Designing a nanobody against a cyanobacterial chromosome partitioning protein

Our target is a chromosome partitioning protein from Cyanobacteriota, or possibly one domain of it. The site is formed mostly by helices, together with a loop running from G209 to G212 in the target, and it mixes greasy side chains with polar and acidic ones.

Here is the target sequence: MPQQVISIMANSGGVGKTTLTVNLAYQLAKKGKSVAMFGCDPNGSLTLFCGLDDPPPEKTLDYVLRSEFKGDYPLKPVWREHIKGVDACLGGLPLTNTTQRLVLDKRGAYLLADVLEDHPLPHDVVLIDCPGTIEQLHIAALSASTGVLITLKPEDKDLDAMAKLLEWISTTRSELRLKPAPEVIGIVPNGAKNRAMHRDNLGLSGIEGVIGLPEIMKQMEIPMFPTIKDGAYIANAAAAGLPLGLYRASDPSNQVYAKIAAAIIKEMT

And here is our starting binder, a nanobody of 114 residues: QVQLVESGGGLVQAEGSLRLSCLVSGDISGVLEMGWYRQAPGKQREFVARILLGFKKTYADSVRGRFTISKDNSKKTLYLQMGSLQPEDTAVYYCRLASSGDYWGQGTQVTVSS

Co-folded model of the target and the binder:
Amino acid sequence: MPQQVISIMANSGGVGKTTLTVNLAYQLAKKGKSVAMFGCDPNGSLTLFCGLDDPPPEKTLDYVLRSEFKGDYPLKPVWREHIKGVDACLGGLPLTNTTQRLVLDKRGAYLLADVLEDHPLPHDVVLIDCPGTIEQLHIAALSASTGVLITLKPEDKDLDAMAKLLEWISTTRSELRLKPAPEVIGIVPNGAKNRAMHRDNLGLSGIEGVIGLPEIMKQMEIPMFPTIKDGAYIANAAAAGLPLGLYRASDPSNQVYAKIAAAIIKEMT
Amino acid sequence: QVQLVESGGGLVQAEGSLRLSCLVSGDISGVLEMGWYRQAPGKQREFVARILLGFKKTYADSVRGRFTISKDNSKKTLYLQMGSLQPEDTAVYYCRLASSGDYWGQGTQVTVSS
Repeated sequence: MPQQVISIMANSGGVGKTTLTVNLAYQLAKKGKSVAMFGCDPNGSLTLFCGLDDPPPEKTLDYVLRSEFKGDYPLKPVWREHIKGVDACLGGLPLTNTTQRLVLDKRGAYLLADVLEDHPLPHDVVLIDCPGTIEQLHIAALSASTGVLITLKPEDKDLDAMAKLLEWISTTRSELRLKPAPEVIGIVPNGAKNRAMHRDNLGLSGIEGVIGLPEIMKQMEIPMFPTIKDGAYIANAAAAGLPLGLYRASDPSNQVYAKIAAAIIKEMT
Repeated sequence: QVQLVESGGGLVQAEGSLRLSCLVSGDISGVLEMGWYRQAPGKQREFVARILLGFKKTYADSVRGRFTISKDNSKKTLYLQMGSLQPEDTAVYYCRLASSGDYWGQGTQVTVSS
């Protein structure tokens, strides 16, 4: 039963990457899978969204990527009063030091992959919460990953950013000669509002001659998950340090997160 | 507003080459497809080549290996390099840009004589 290492990527700030990470982890755990979330973003919100306190700098992902690391992952249990099997290895500002080391180290692109190979985690799934825009940490995450999940707002600027990210993934996995090469397992449109631009980009306008993401993703052979609508409960859950499934179990967005989780589990069988 | 202007068409003998250009003006944010289509007399418009999401190139089976699509973002220009042309390639060639809207150029005539 192969471990899935999934990078959660975007190439635009504020598109719900960390929200997707925590809600996906919860849904995977509900399906009986153990999950480790890696906070691979110096400016990320994973600590807050998990309802955890900031760790000391030596108990972060920065330590995991140092030569001193001995396999003692600084894992924090998440939501343990509610669900078992979810842990987080937090990031934050100490990762600024990691970024510099990645540039200077001859194996910088492979540091995370090497660590996971040398010190295997027992979890069924590792979710890597990547930075909001392409940088050196994305290279390390991509190299360690079996798959990539991309999130974006259905806005023209974000479509352009996603196109650049897709090209970057294709080029980078080839240039690094990654074996097996991580695949894009899907696109998650997020933060959809009742706007003409969003409807057009999602292929929901009904206007002849207007094409959107579903047609293009089908031609690219990249799965597209159902759209997550913009909603106050998603943001409120994150601010409360809870996944949406615990904060508001009846919210229909939970079904989308569950569908993504099911797709990941299918790759394990 | 997006405008597309094709150029480079003309008369050419079989086995010859042509390069079509499509100059794009206006806002091109959110582009999903930039492509070439063609319509021969009495036939429906058909796909020739396209670039999806700015990087993935696909071709109709009838032109694979003979035509090459490319773009130059700094010049906002889409190209179609056509080689080993045959009389069956005779058509009006249209540039297409699909984003939140669907935009077509006026077309450029390509005529391949035997």

We number residues sequentially along each chain, without an antibody numbering scheme. Every structure and outcome we discuss reflects how a prediction model sees the interface, and none comes from a laboratory measurement.

At the start, the binder's CDR1 hydrogen-bonds to target D156 and D160 through the backbone of G30, and rests L32 against target L159, I211, G212 and I216. In CDR2, R50 hydrogen-bonds to target Q219, while L52, L53, F55 and K56 gather around target M220. From CDR3, A98 lies against target I211. Each mutant makes one change to the best binder so far, which we call the working design, and is judged against it.

1. We begin in CDR1 with E33D, which shortens an acidic side chain that only grazes target I211. The change is predicted to be deleterious, so we keep E33. The model cannot place this mutant on the target with confidence. Such a light contact hardly explains the loss, though glutamate may help the nanobody hold its own shape.

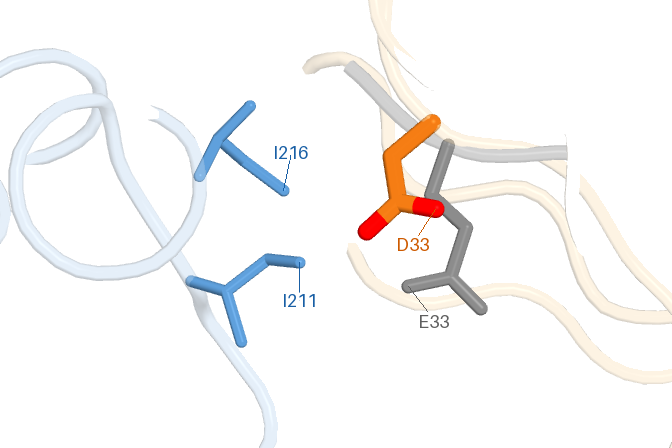
E33D overlaid on the working design's pose near target I211 and I216, with the old side chain in gray, the new one in orange and target residues in blue. Dashes in these pictures mark polar contacts in a single prediction; the text goes by what most predictions agree on, which may be fewer bonds.

2. Now take L53D in CDR2, where the leucine nestles among target M162, A163, I216 and M220. This is a predicted loss, and leucine stays. No reliable pose emerges for the mutant. Aspartate would bring a charge into nonpolar surroundings, giving up water with no partner to compensate, which is the likely problem.

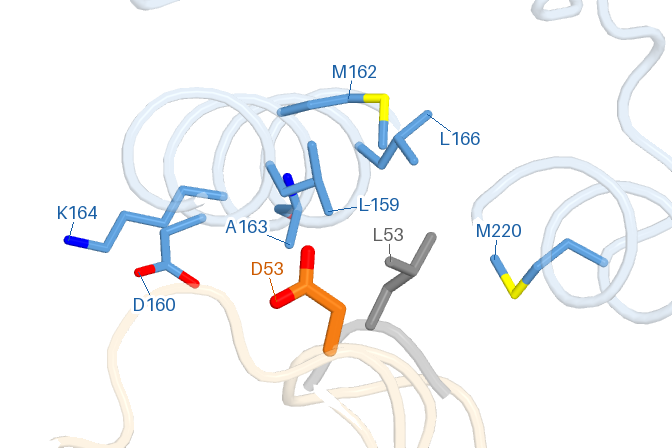
L53D overlaid on the working design's pose, among target residues including M162, A163, L166 and M220.

3. In CDR3, S99Q lengthens a polar side chain that just brushes target I211. The change is predicted to be beneficial, and this mutant becomes the working design. Glutamine also does little more than brush I211, but over in CDR2, binder L52 now leans on target I216. The benefit may come from a small shift in how the nanobody sits, since the contacts at position 99 do not account for it.

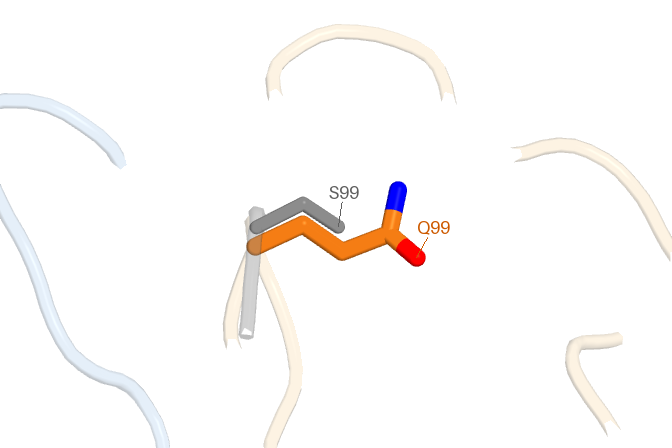
S99Q in the binder, with no target residue near enough to be drawn.

4. With F55L, we exchange an aromatic ring in CDR2 for a branched aliphatic side chain. The ring lies against target L166, E167 and M220. The result is a large predicted loss, and we retain F55. The mutant has no convincing placement on the target. Leucine is still hydrophobic, so we infer that greasiness alone is insufficient and that the size and flat face of phenylalanine matter.

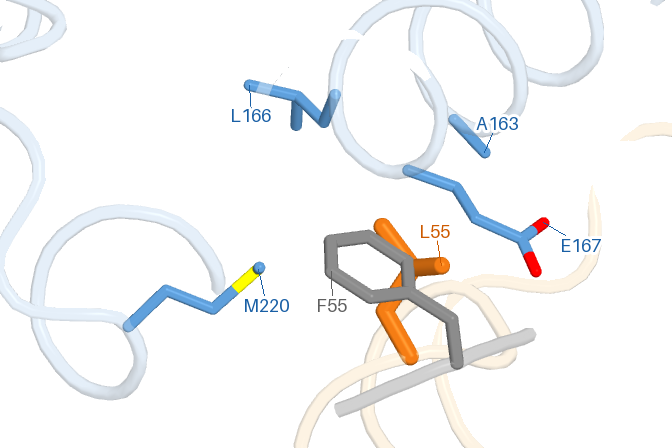
F55L beside target A163, L166, E167 and M220.

5. We return to binder position 53 with L53W. In the current working design, this leucine touches target M162, A163, I216, M217 and M220. Tryptophan is predicted to be damaging, so the change is dropped. Its ring reaches target L166 and L213 and keeps the other contacts except the one with I216. A plausible reading is that the bulky ring fits this hollow less comfortably than leucine does.

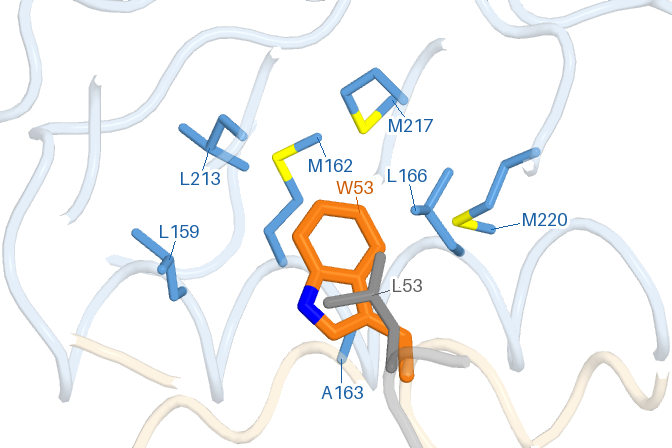
L53W with surrounding target residues, including M162, A163, L166, L213, M217 and M220.

6. Back in CDR3, S100I puts a branched hydrocarbon in place of a serine that makes only glancing contact with target D200 and V210. We get a predicted loss, and the working design stands. The model is unsure where this mutant binds. Isoleucine offers nothing to an acidic neighbor such as D200, and its branching close to the backbone may also constrain the loop.

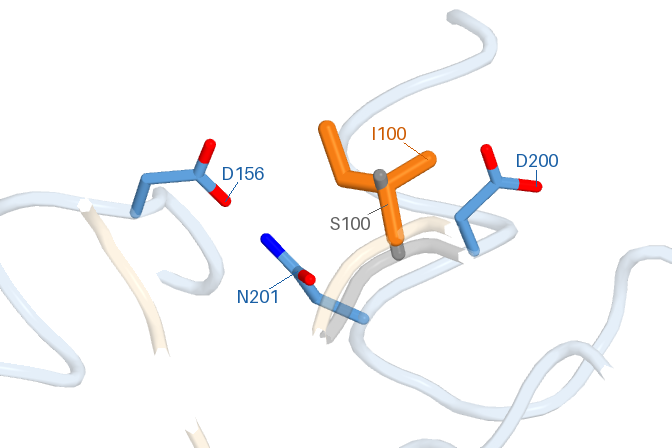
S100I near target D156, D200 and N201.

7. F55H offers a smaller, more polar ring where the binder's phenylalanine meets target L166, E167 and M220. It is predicted to be strongly deleterious, and F55 remains. We obtain no trustworthy pose. Leucine preserves the nonpolar character and histidine preserves a flat ring, yet neither substitutes for phenylalanine. This patch seems to need both properties together.

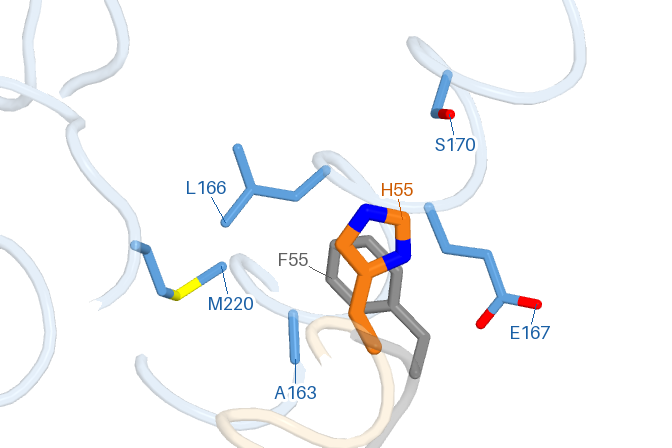
F55H facing target A163, L166, E167, S170 and M220.

8. Further along CDR3, D102P replaces an aspartate that rests against G209 in the target's loop. Proline is predicted to be damaging here, so we keep the aspartate. The new residue touches both G209 and V210, while binder L53 loses contact with target M217. Proline restricts the backbone and removes its amide hydrogen, so it may nudge the nanobody in a way that costs packing elsewhere.

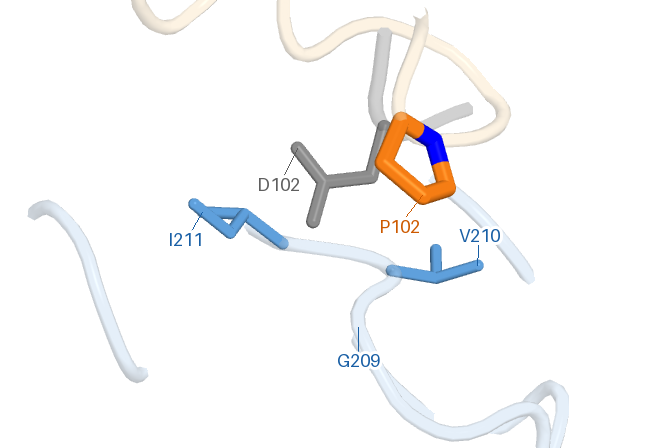
D102P next to target G209, V210 and I211.

9. L52F enlarges a CDR2 leucine that sits against target I216, Q219 and M220. The predicted loss is large, and the change goes no further. The mutant cannot be confidently positioned on the target. Since leucine is already in contact with this helix, a rigid ring probably crowds it and may disturb the neighboring CDR2 contacts.

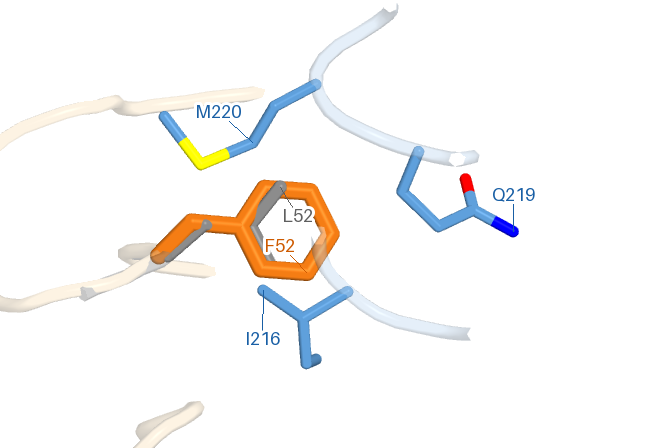
L52F alongside target I216, Q219 and M220.

10. S100R brings a long, positively charged side chain to the CDR3 position where serine skims target D200 and V210. This is a large predicted gain, and we carry R100 forward along with Q99. Arginine lies against target D156, M197, D200 and N201 and forms salt bridges with both aspartates. Some packing disappears elsewhere: binder L32 leaves target L159, L52 leaves I216, and L53 leaves M217. The new interactions apparently outweigh those losses. Recalling isoleucine at the same position, we infer that this spot favors reach and positive charge over simple bulk.

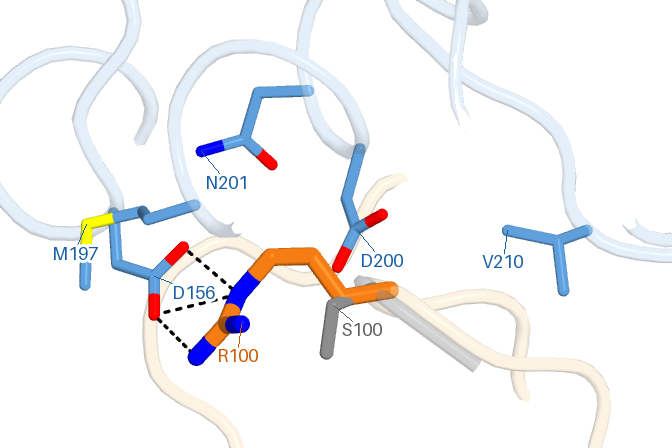
S100R with target D156, M197, D200, N201 and V210.

11. L53F tries a ring smaller than tryptophan's in place of the binder leucine, which now contacts target M162, A163, I216 and M220. The change is predicted to be deleterious, and L53 stays. Yet phenylalanine keeps all those contacts and adds target L166, L213 and M217. Binder L32 and L52 even regain target L159 and I216, respectively. The contacts do not explain this outcome. With aspartate and both aromatics faring worse, our best inference is that the hollow prefers a nonpolar side chain of leucine's size and shape.

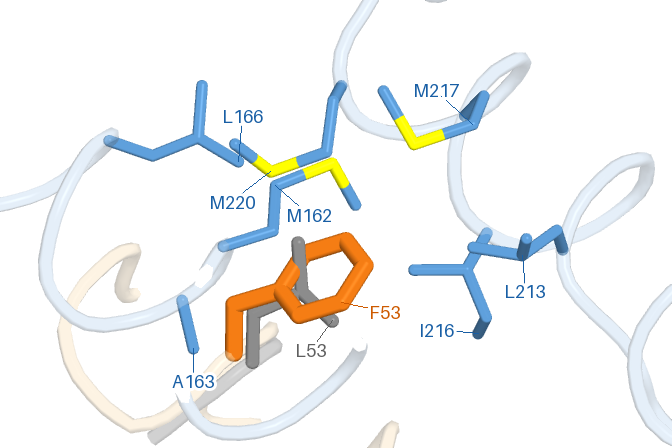
L53F among target M162, A163, L166, L213, I216, M217 and M220.

12. In CDR1, S29G removes the side chain of a serine in light contact with target D156 and D160. It is predicted to be highly damaging, so we hold on to S29. Glycine makes the same faint contacts, which leaves the loss unexplained by the interface itself. One possibility is that a glycine beside binder G30 makes the loop too flexible to present its backbone well to the target.

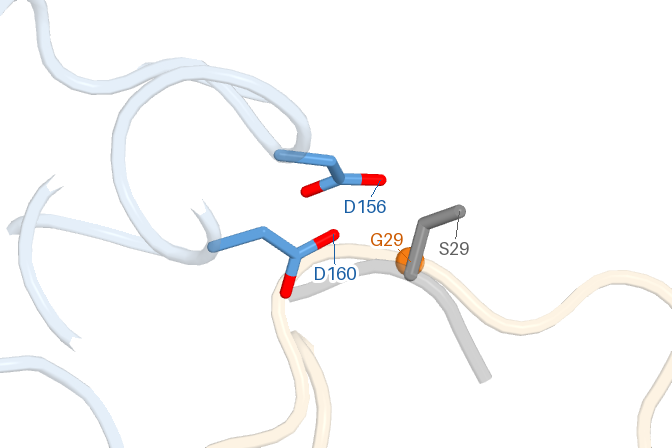
S29G near target D156 and D160.

13. Q99R revisits the CDR3 glutamine introduced earlier, which by now has no consistent contact with the target. The change is predicted to be advantageous, and it joins R100 in the working design. The new arginine forms a salt bridge with target D156. Its length and charge probably let it engage an acidic group that the shorter, neutral serine and glutamine leave unused.

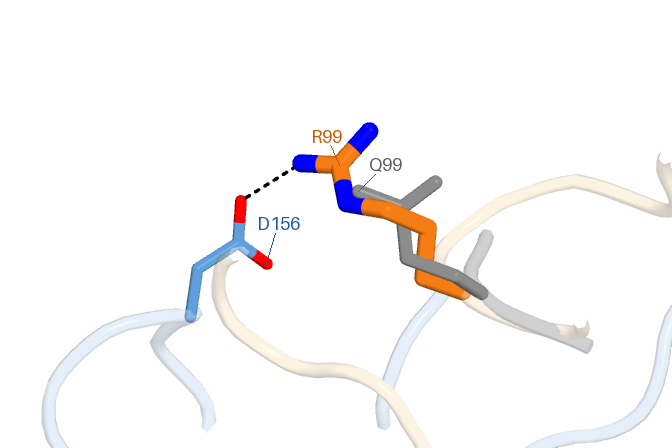
Q99R beside target D156.

14. K57P changes a CDR2 lysine that makes no lasting contact with the target. Here we see a large predicted loss, and we keep K57. The model finds no dependable pose for the mutant. With no direct contact to lose, the likely cause is in the backbone: proline may distort the stretch that supports binder F55 and K56.

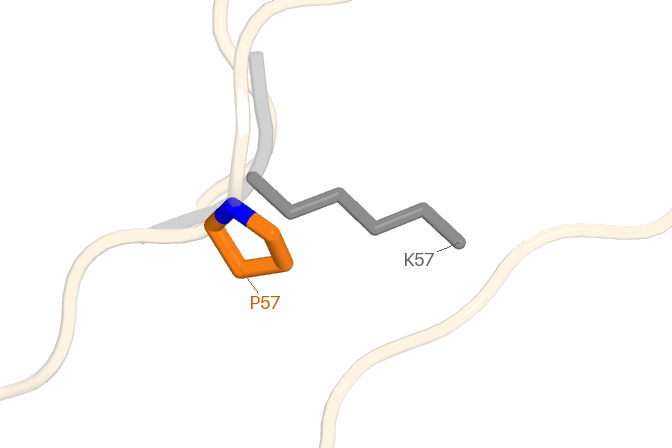
K57P in the binder, with no target residue close enough to appear.

That leaves the mutant from step 13 as our best design. It differs from the start by S99R, reached by way of glutamine, and S100R. It is predicted to be far better than the starting nanobody, and its interface is modelled with confidence.

Here is its sequence: QVQLVESGGGLVQAEGSLRLSCLVSGDISGVLEMGWYRQAPGKQREFVARILLGFKKTYADSVRGRFTISKDNSKKTLYLQMGSLQPEDTAVYYCRLARRGDYWGQGTQVTVSS

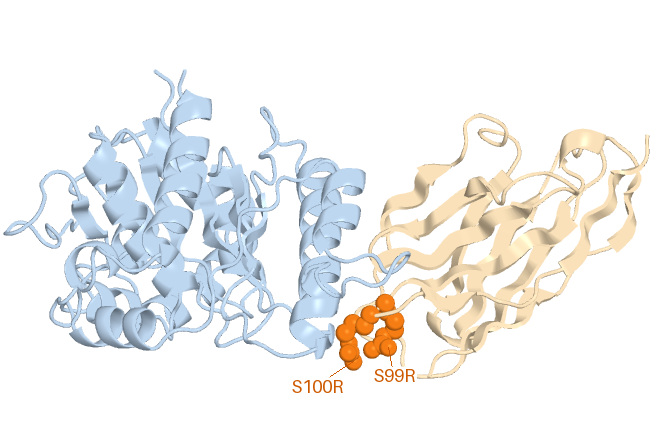
The whole final complex, with the target in pale blue, the binder in pale orange and the changed side chains, R99 and R100, as orange spheres.

So what does this target want from a binder? The predictions favor long, positively charged side chains facing its acidic patch, with binder R100 pairing with target D156 and D200, and R99 also engaging D156. Around target M220, they favor the existing nonpolar shapes of CDR2: leucine at 52, leucine at 53 reaching target M162 and I216, and phenylalanine at 55 against target L166 and E167.

Other modelled contacts complete the interface, although no mutant tests them directly. Binder L32 and A98 rest on target I211, and K56 rests on M220. Hydrogen bonds link binder G30 to target D160, R50 to Q219, and R96 to the backbone of G209. Binder D27 sits near the like charge of target D156, a possible weakness that also goes untested.

As for what to avoid in the binder, the predictions argue against aromatic rings at 52 or 53, an acid at 53, leucine or histidine at 55, and isoleucine at 100. They also favor keeping S29, E33, K57 and D102, where glycine, a shorter acid or proline brings a predicted loss even though the original residues have little or no contact with the target.